# Interface edits in a minibinder against a recombinase zinc beta ribbon protein

The starting design was an 89-residue helical minibinder modelled against a recombinase zinc beta ribbon domain-containing protein.

Starting design: SSRRDRRLLRRIDSLVNELIRRALRAGDAEAFIRNLKRRVKSPKIRMIAYQQSLLILSEAIDKAVGDNRTANMLQDIMALVNRELAKMQ

Target: MQRKCHRCDRLYTPTDHNTWCPDCVAGKPVVPRKTAKQVAKENRKRMEQAYKYARYCVQCGKRFYTNKANKMICGEWECEEKQQKQLLQARRTKERTLRGM

Modelled complex:
Amino acid sequence: MQRKCHRCDRLYTPTDHNTWCPDCVAGKPVVPRKTAKQVAKENRKRMEQAYKYARYCVQCGKRFYTNKANKMICGEWECEEKQQKQLLQARRTKERTLRGM
Amino acid sequence: SSRRDRRLLRRIDSLVNELIRRALRAGDAEAFIRNLKRRVKSPKIRMIAYQQSLLILSEAIDKAVGDNRTANMLQDIMALVNRELAKMQ
Repeated sequence: MQRKCHRCDRLYTPTDHNTWCPDCVAGKPVVPRKTAKQVAKENRKRMEQAYKYARYCVQCGKRFYTNKANKMICGEWECEEKQQKQLLQARRTKERTLRGM
Repeated sequence: SSRRDRRLLRRIDSLVNELIRRALRAGDAEAFIRNLKRRVKSPKIRMIAYQQSLLILSEAIDKAVGDNRTANMLQDIMALVNRELAKMQ
């Protein structure tokens, strides 16, 4: 069971009745609470350092990160299915036009 | 459905390739859509052009492995084409 530290708000597993996490009990410096904007910015930097490519999904427009050079879809199955449907439809139109049917 | 239809498809493919190259040189994916709309007024022909654009872009993205800037631009164009097709149903 995890408890929220009363000094730094981080979650920790209590070993006794302490209301502070082990780092705060040891007197380690408390990092100020970050805003949602700061957390998002730091997350983005971390992802950009961990992955070769940062892209936008060609179907939904959401940001995603990948090591695959030609990946153009986020991880969502709906986006994959929609893209494949559109490509298949385009191929059928081309084939129909070339055959005159 | 015959020679005329095949000729139209070749003209569409030629136009799409031209507009992709111009968008790449300009660094402007939106230019692709603007120029296509200017050059192709018929909604039916425009839909076919967008569909051919998807096929051409998909192949070009696969060939651009190792050229991240070009691949990103081609993907940006594809995203815009997908958006236009969604409007047309």

Binder helix 3 lay along a target helix, with Q51, L54 and L55 against the stretch from target Q86 to K94, while helix 1 covered target T97 and L98. Binder I61, D62 and V65 met the target loop containing A69, N70 and M72. Helix 4 ran past target Y53, R55 and V58, and its N82 hydrogen-bonded to the target's V58 backbone and Q83. All structures and changes in binding described here were computed, and none was measured.

## Trial 1: L54→N

L54→N in helix 3 came out far behind the starting design in the prediction. Leucine had rested against target Q86, and the asparagine variant could not be placed reliably. A shorter, polar side chain probably gave up nonpolar packing that helped seat the helix.

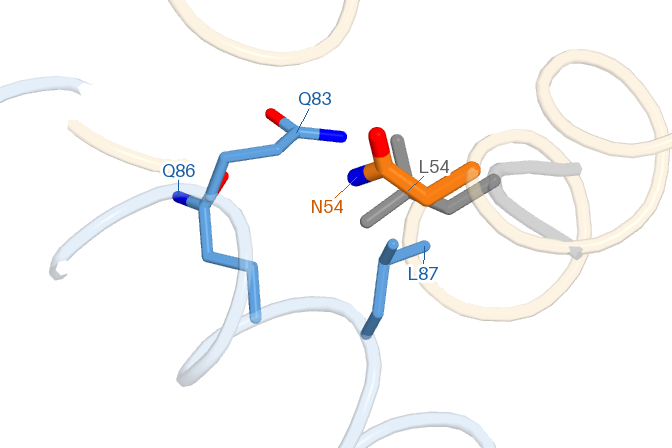
L54→N beside target Q83, Q86 and L87, with the old side chain gray, the new one orange and target residues blue. Dashes in these pictures mark polar contacts in a single prediction; the text goes by what most predictions agree on, which may be fewer bonds.

## Trial 2: Q52→L + S58→F

The prediction put Q52→L + S58→F behind the running best. In helix 3, Q52 had only grazed target A90 and K94, and S58 had grazed target L87. The variant had no dependable binding pose. Crowding by phenylalanine was plausible, but either edit could have been responsible.

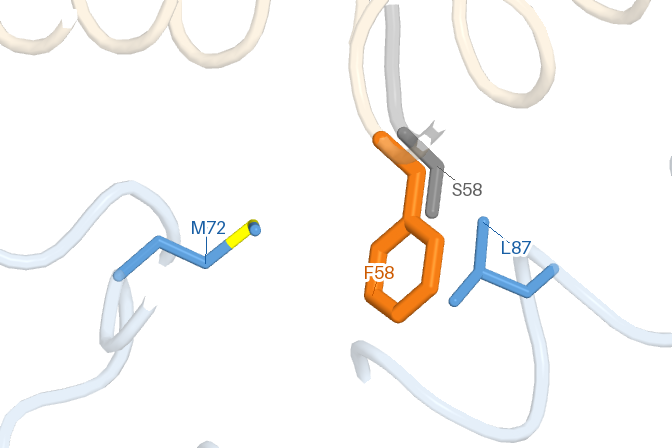
S58→F with target M72 and L87.

## Trial 3: N68→D

N68→D in helix 4 came out level with the running best. Aspartate lay against target Y53 as asparagine had, suggesting that a similar shape sufficed there. Its negative charge brought no evident benefit, even with target R55 nearby.

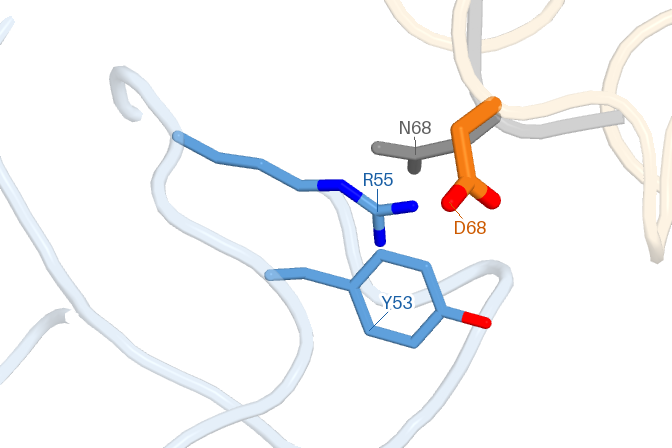
N68→D beside target Y53 and R55.

## Trial 4: V65→Q

With V65→Q, the prediction was essentially unchanged. This residue, in the loop before helix 4, still touched target A69, so the site appeared to accept a longer, polar side chain. Elsewhere, binder R6 lost contact with target L98.

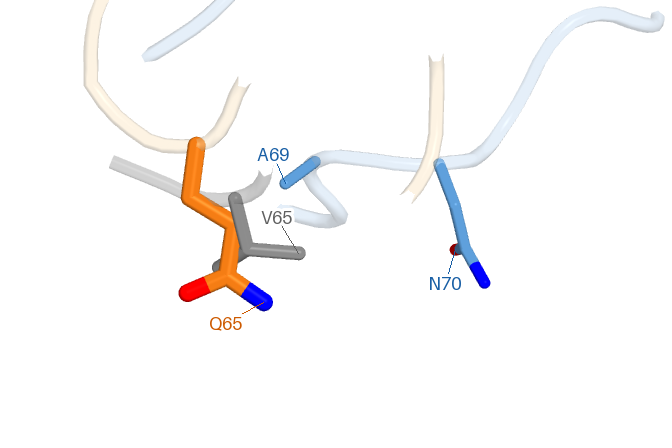
V65→Q near target A69 and N70.

## Trial 5: L55→F

L55→F in helix 3 fell behind the running best. Leucine had nestled among target A90, R91 and K94, whereas phenylalanine kept only K94. Binder L9 gained target K94 and binder I48 gained target T93, but binder I61 lost target N70. The rigid ring probably fitted this helical surface less well than branched leucine.

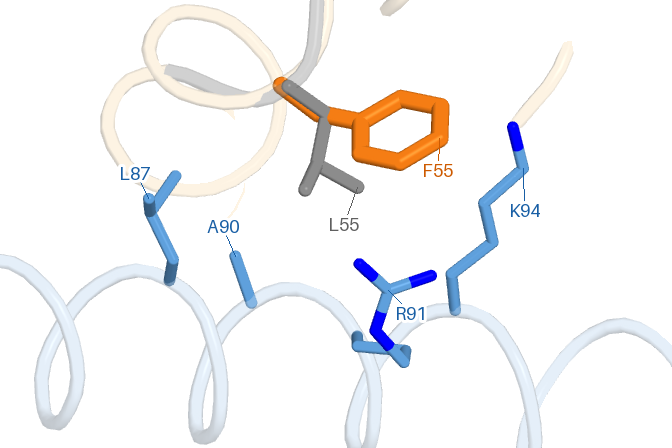
L55→F with target L87, A90, R91 and K94.

## Trial 6: I48→L

I48→L in helix 3 made no appreciable difference to the prediction. Both isomers merely brushed target T93, so moving the side chain's branch point probably had little packing to alter.

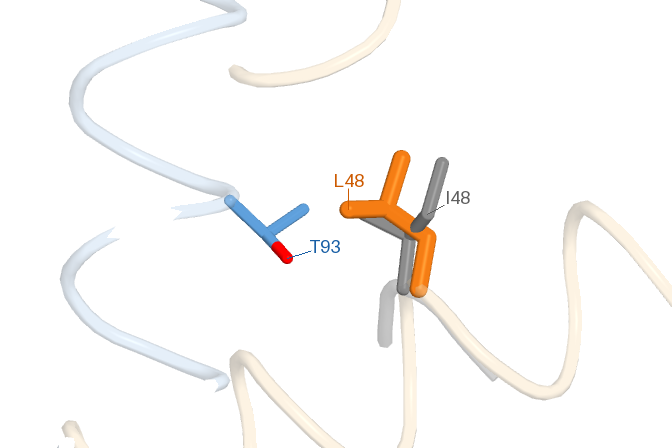
I48→L beside target T93.

## Trial 7: A79→L

A79→L in helix 4 came out ahead in the prediction and became the running best. Leucine kept alanine's contact with target V58 and extended to target G61. Binder I48 also settled against target T93, and binder Q75 against target V58. Fuller nonpolar coverage around V58 may have contributed to the gain.

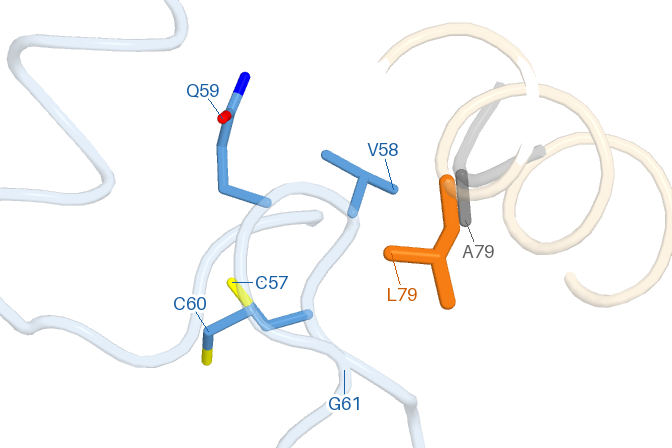
A79→L beside the target segment from C57 to G61.

## Trial 8: N82→Y

N82→Y in helix 4 landed far behind the running best. Asparagine had hydrogen-bonded to the target's V58 backbone and Q83, and with tyrosine no trustworthy arrangement of the complex emerged. The bulky ring probably could not reproduce that close polar fit.

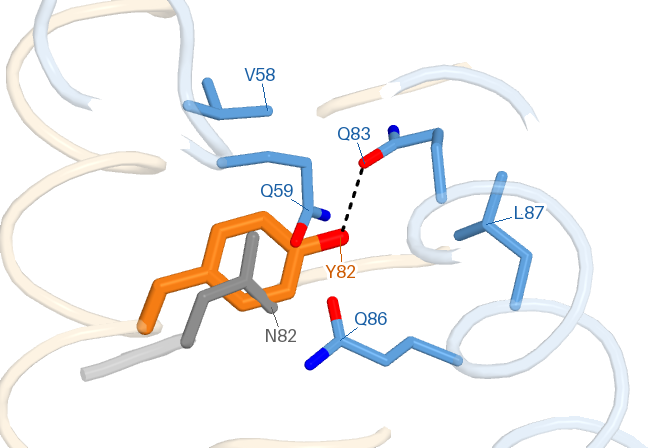
N82→Y among target V58, Q59, Q83, Q86 and L87.

## Trial 9: N82→Q

N82→Q also came out far behind in the prediction, and the binder's placement was again uncertain. Glutamine retained the amide but added a methylene group. This suggested that bonding to the target's V58 backbone and Q83 depended on asparagine's exact reach as well as its chemistry.

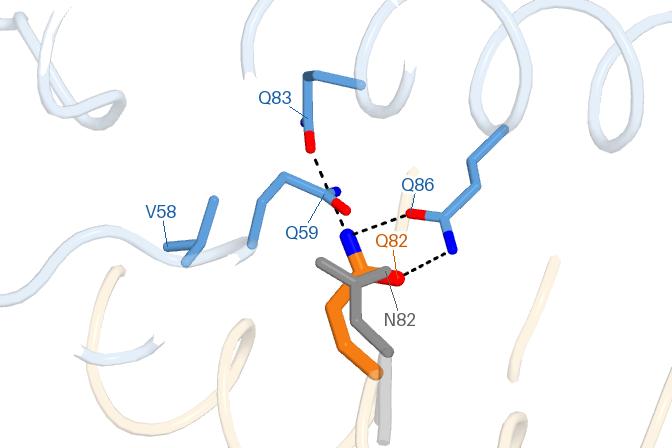
N82→Q with target V58, Q59, Q83 and Q86.

## Trial 10: Q75→M

Q75→M in helix 4 moved ahead of the running best and was carried forward alongside A79→L. Glutamine had lain against target R55, V58 and M72. Methionine kept those partners and added target N70, although binder I61 lost target M72. A flexible, nonpolar chain probably suited the surface formed by valine, methionine and the aliphatic part of arginine.

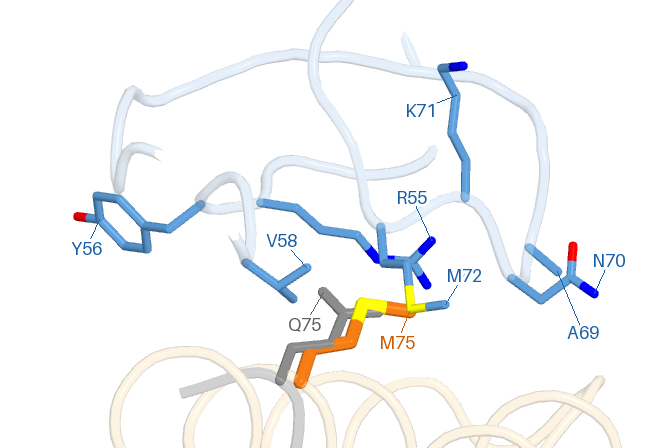
Q75→M among target residues including R55, V58, N70 and M72.

## Trial 11: A71→V + L79→A

A71→V + L79→A, both in helix 4, came out ahead in the prediction. The running best now carried V71 and M75, with position 79 restored to alanine. Binder A71 had skimmed target R55, and valine only lightly touched target R55 and A69. Binder A79 kept target V58 but gave up G61. These contacts did not explain the gain, and neither edit was tried alone in this background.

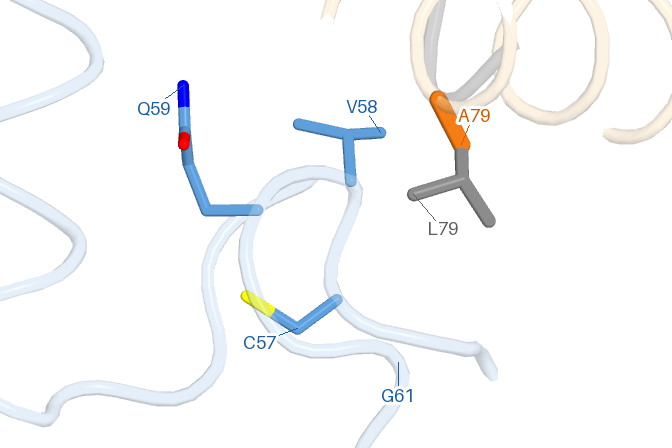
L79→A with target C57, V58, Q59 and G61.

## Trial 12: D28→S + A86→S

D28→S + A86→S finished even with the running best. Binder position 28, in a loop, made no lasting target contact with either side chain. In helix 4, A86 had also been out of steady contact, and serine just reached target Q86. Both edits appeared too peripheral to matter.

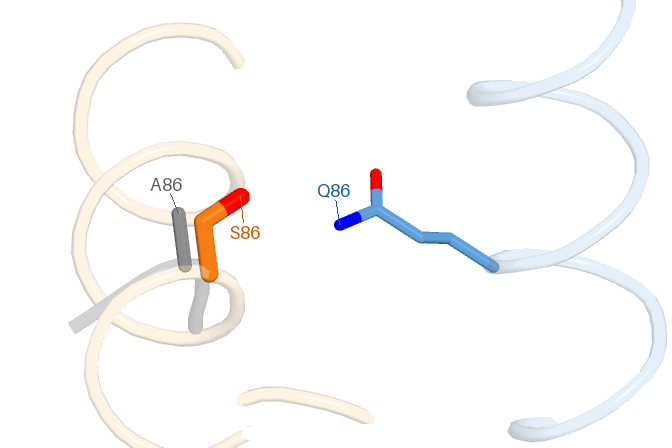
A86→S near target Q86.

## Trial 13: S58→V

The prediction for S58→V in helix 3 matched the running best. Serine had lacked a steady partner, while valine leaned on target L87. Binder M78 meanwhile lost target V58, which may have offset the new nonpolar contact.

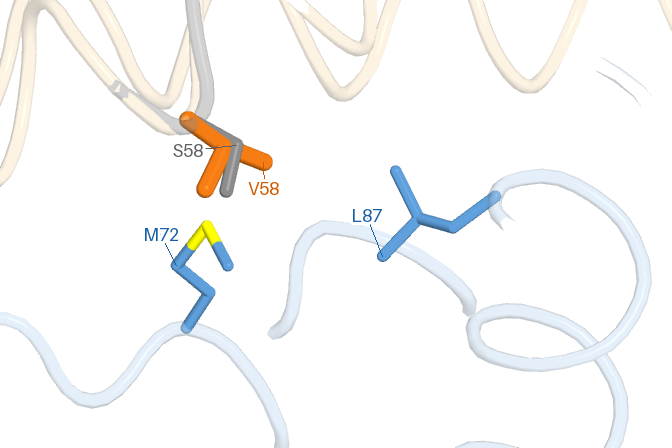
S58→V with target M72 and L87.

## Trial 14: A86→S

A86→S alone left the design level in the prediction. Serine formed a hydrogen bond to target K82, where alanine had made no persistent contact. At the rim of an interface such a bond competes with water, which may explain why it added little.

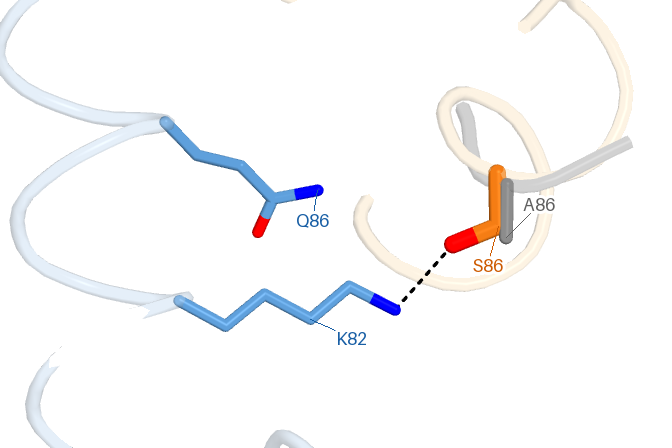
A86→S beside target K82 and Q86.

## Trial 15: L9→Q + S58→L

L9→Q + S58→L came out neither ahead nor behind. In helix 1, glutamine kept leucine's contact with target T97 but lost L98. In helix 3, the new leucine reached target M72 and L87, which serine had not steadily engaged. The loss and gain may have cancelled, or both may have been minor.

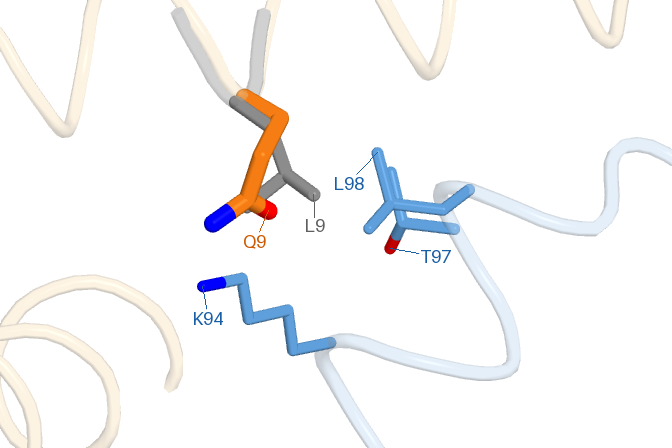
L9→Q with target K94, T97 and L98.

## Trial 16: N68→E + M75→W

N68→E + M75→W in helix 4 dropped far behind the running best. Binder N68 had touched target Y53 and hydrogen-bonded to R55, and glutamate replaced this with a salt bridge to R55. Tryptophan kept methionine's partners and added target K71. However, binder I61 lost target N70, and binder N72 lost its hydrogen bond to target R55. The large ring may have displaced its neighbours, though the edits were not separated.

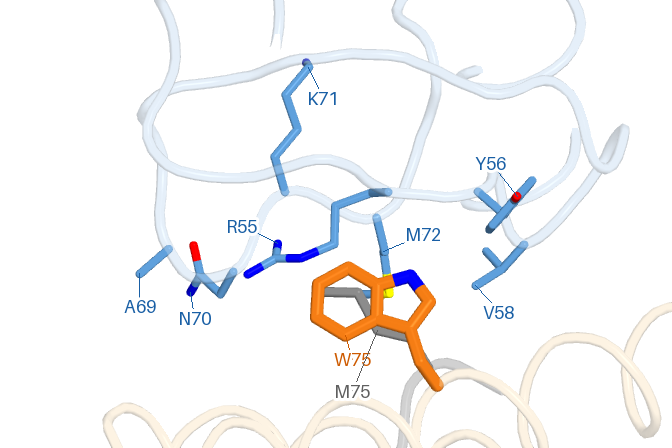
M75→W among target residues including R55, V58, N70, K71 and M72.

## Trial 17: L55→T + A79→I

L55→T + A79→I trailed the running best in the prediction. Leucine's packing against target A90, R91 and K94 gave way to threonine's faint contact with L87 and A90. Isoleucine spread from target V58 onto Y56 and C57. Binder D5 gained target T97 and binder Q52 bonded to the target's A90 backbone, but binder N82 lost its hydrogen bond to target Q83. The losses at binder positions 55 and 82 probably outweighed the additions, although neither edit could be singled out.

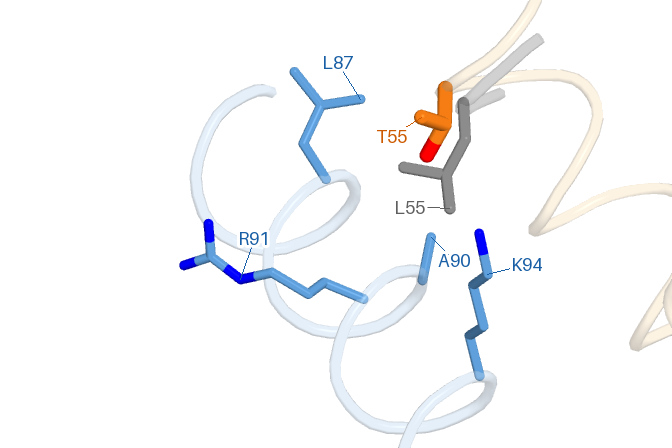
L55→T with target L87, A90, R91 and K94.

## Trial 18: M78→L + A79→T

With M78→L + A79→T in helix 4, the design stayed on a par with the running best. Leucine retained methionine's contact with target V58 but not M72, and threonine touched target V58 as alanine had. Modest changes seemed tolerable while that valine remained covered.

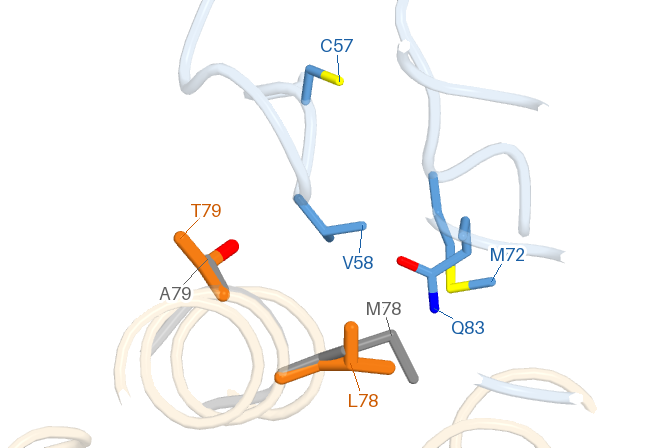
M78→L + A79→T with target C57, V58, M72 and Q83.

## Trial 19: M75→Y

M75→Y came out far behind in the prediction. Tyrosine kept target N70 and M72 and hydrogen-bonded to the N70 backbone, but lost methionine's packing against target R55 and V58. Binder N68 also lost its hydrogen bond to target R55. A rigid ring apparently could not follow this surface as methionine did.

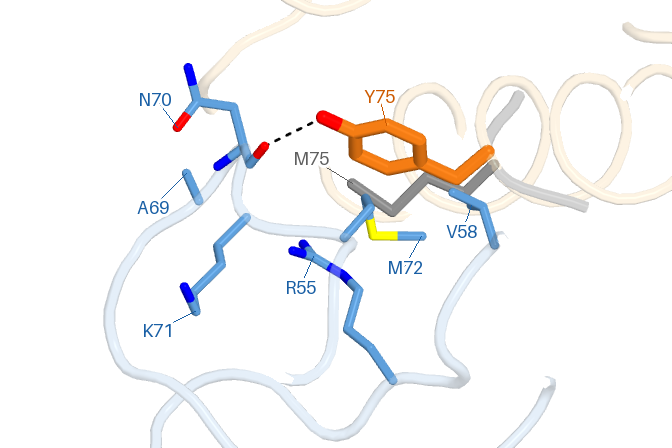
M75→Y among target residues including R55, V58, N70 and M72.

## The overall best: A71→V + Q75→M

The design from trial 11 was the overall best. It differed from the start by A71→V + Q75→M and came out far ahead of it, with a confidently predicted interface.

Final design: SSRRDRRLLRRIDSLVNELIRRALRAGDAEAFIRNLKRRVKSPKIRMIAYQQSLLILSEAIDKAVGDNRTVNMLMDIMALVNRELAKMQ

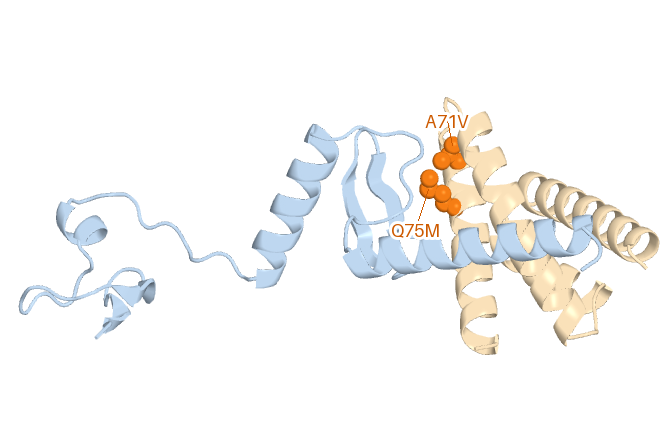
The final complex, with the target pale blue, the binder pale orange and the side chains from A71→V + Q75→M as orange spheres.

## What this target wants from a binder

On binder helix 4, the predictions favored flexible, nonpolar methionine at position 75, spanning target R55, V58, N70 and M72. They favored asparagine at 82 for bonding to the target's V58 backbone and Q83. Valine at 71 did well together with alanine at 79, although leucine at 79 had helped in an earlier background. On helix 3, leucines at 54 and 55 were preferred against the target helix. Binder Q51 and D62 supplied hydrogen bonds to target T93 and N70 respectively, and binder N68 and N72 to target R55, but of these only N68 was varied.

The predictions disfavored aromatic rings at binder positions 55 and 75, asparagine at 54, and longer side chains at 82, even glutamine. Positions 48, 65 and 86 tolerated the edits tried, and 58 accepted aliphatic side chains without a net gain. Overall, they favored side chains that fitted the target's nonpolar patches while preserving the nearby hydrogen bonds.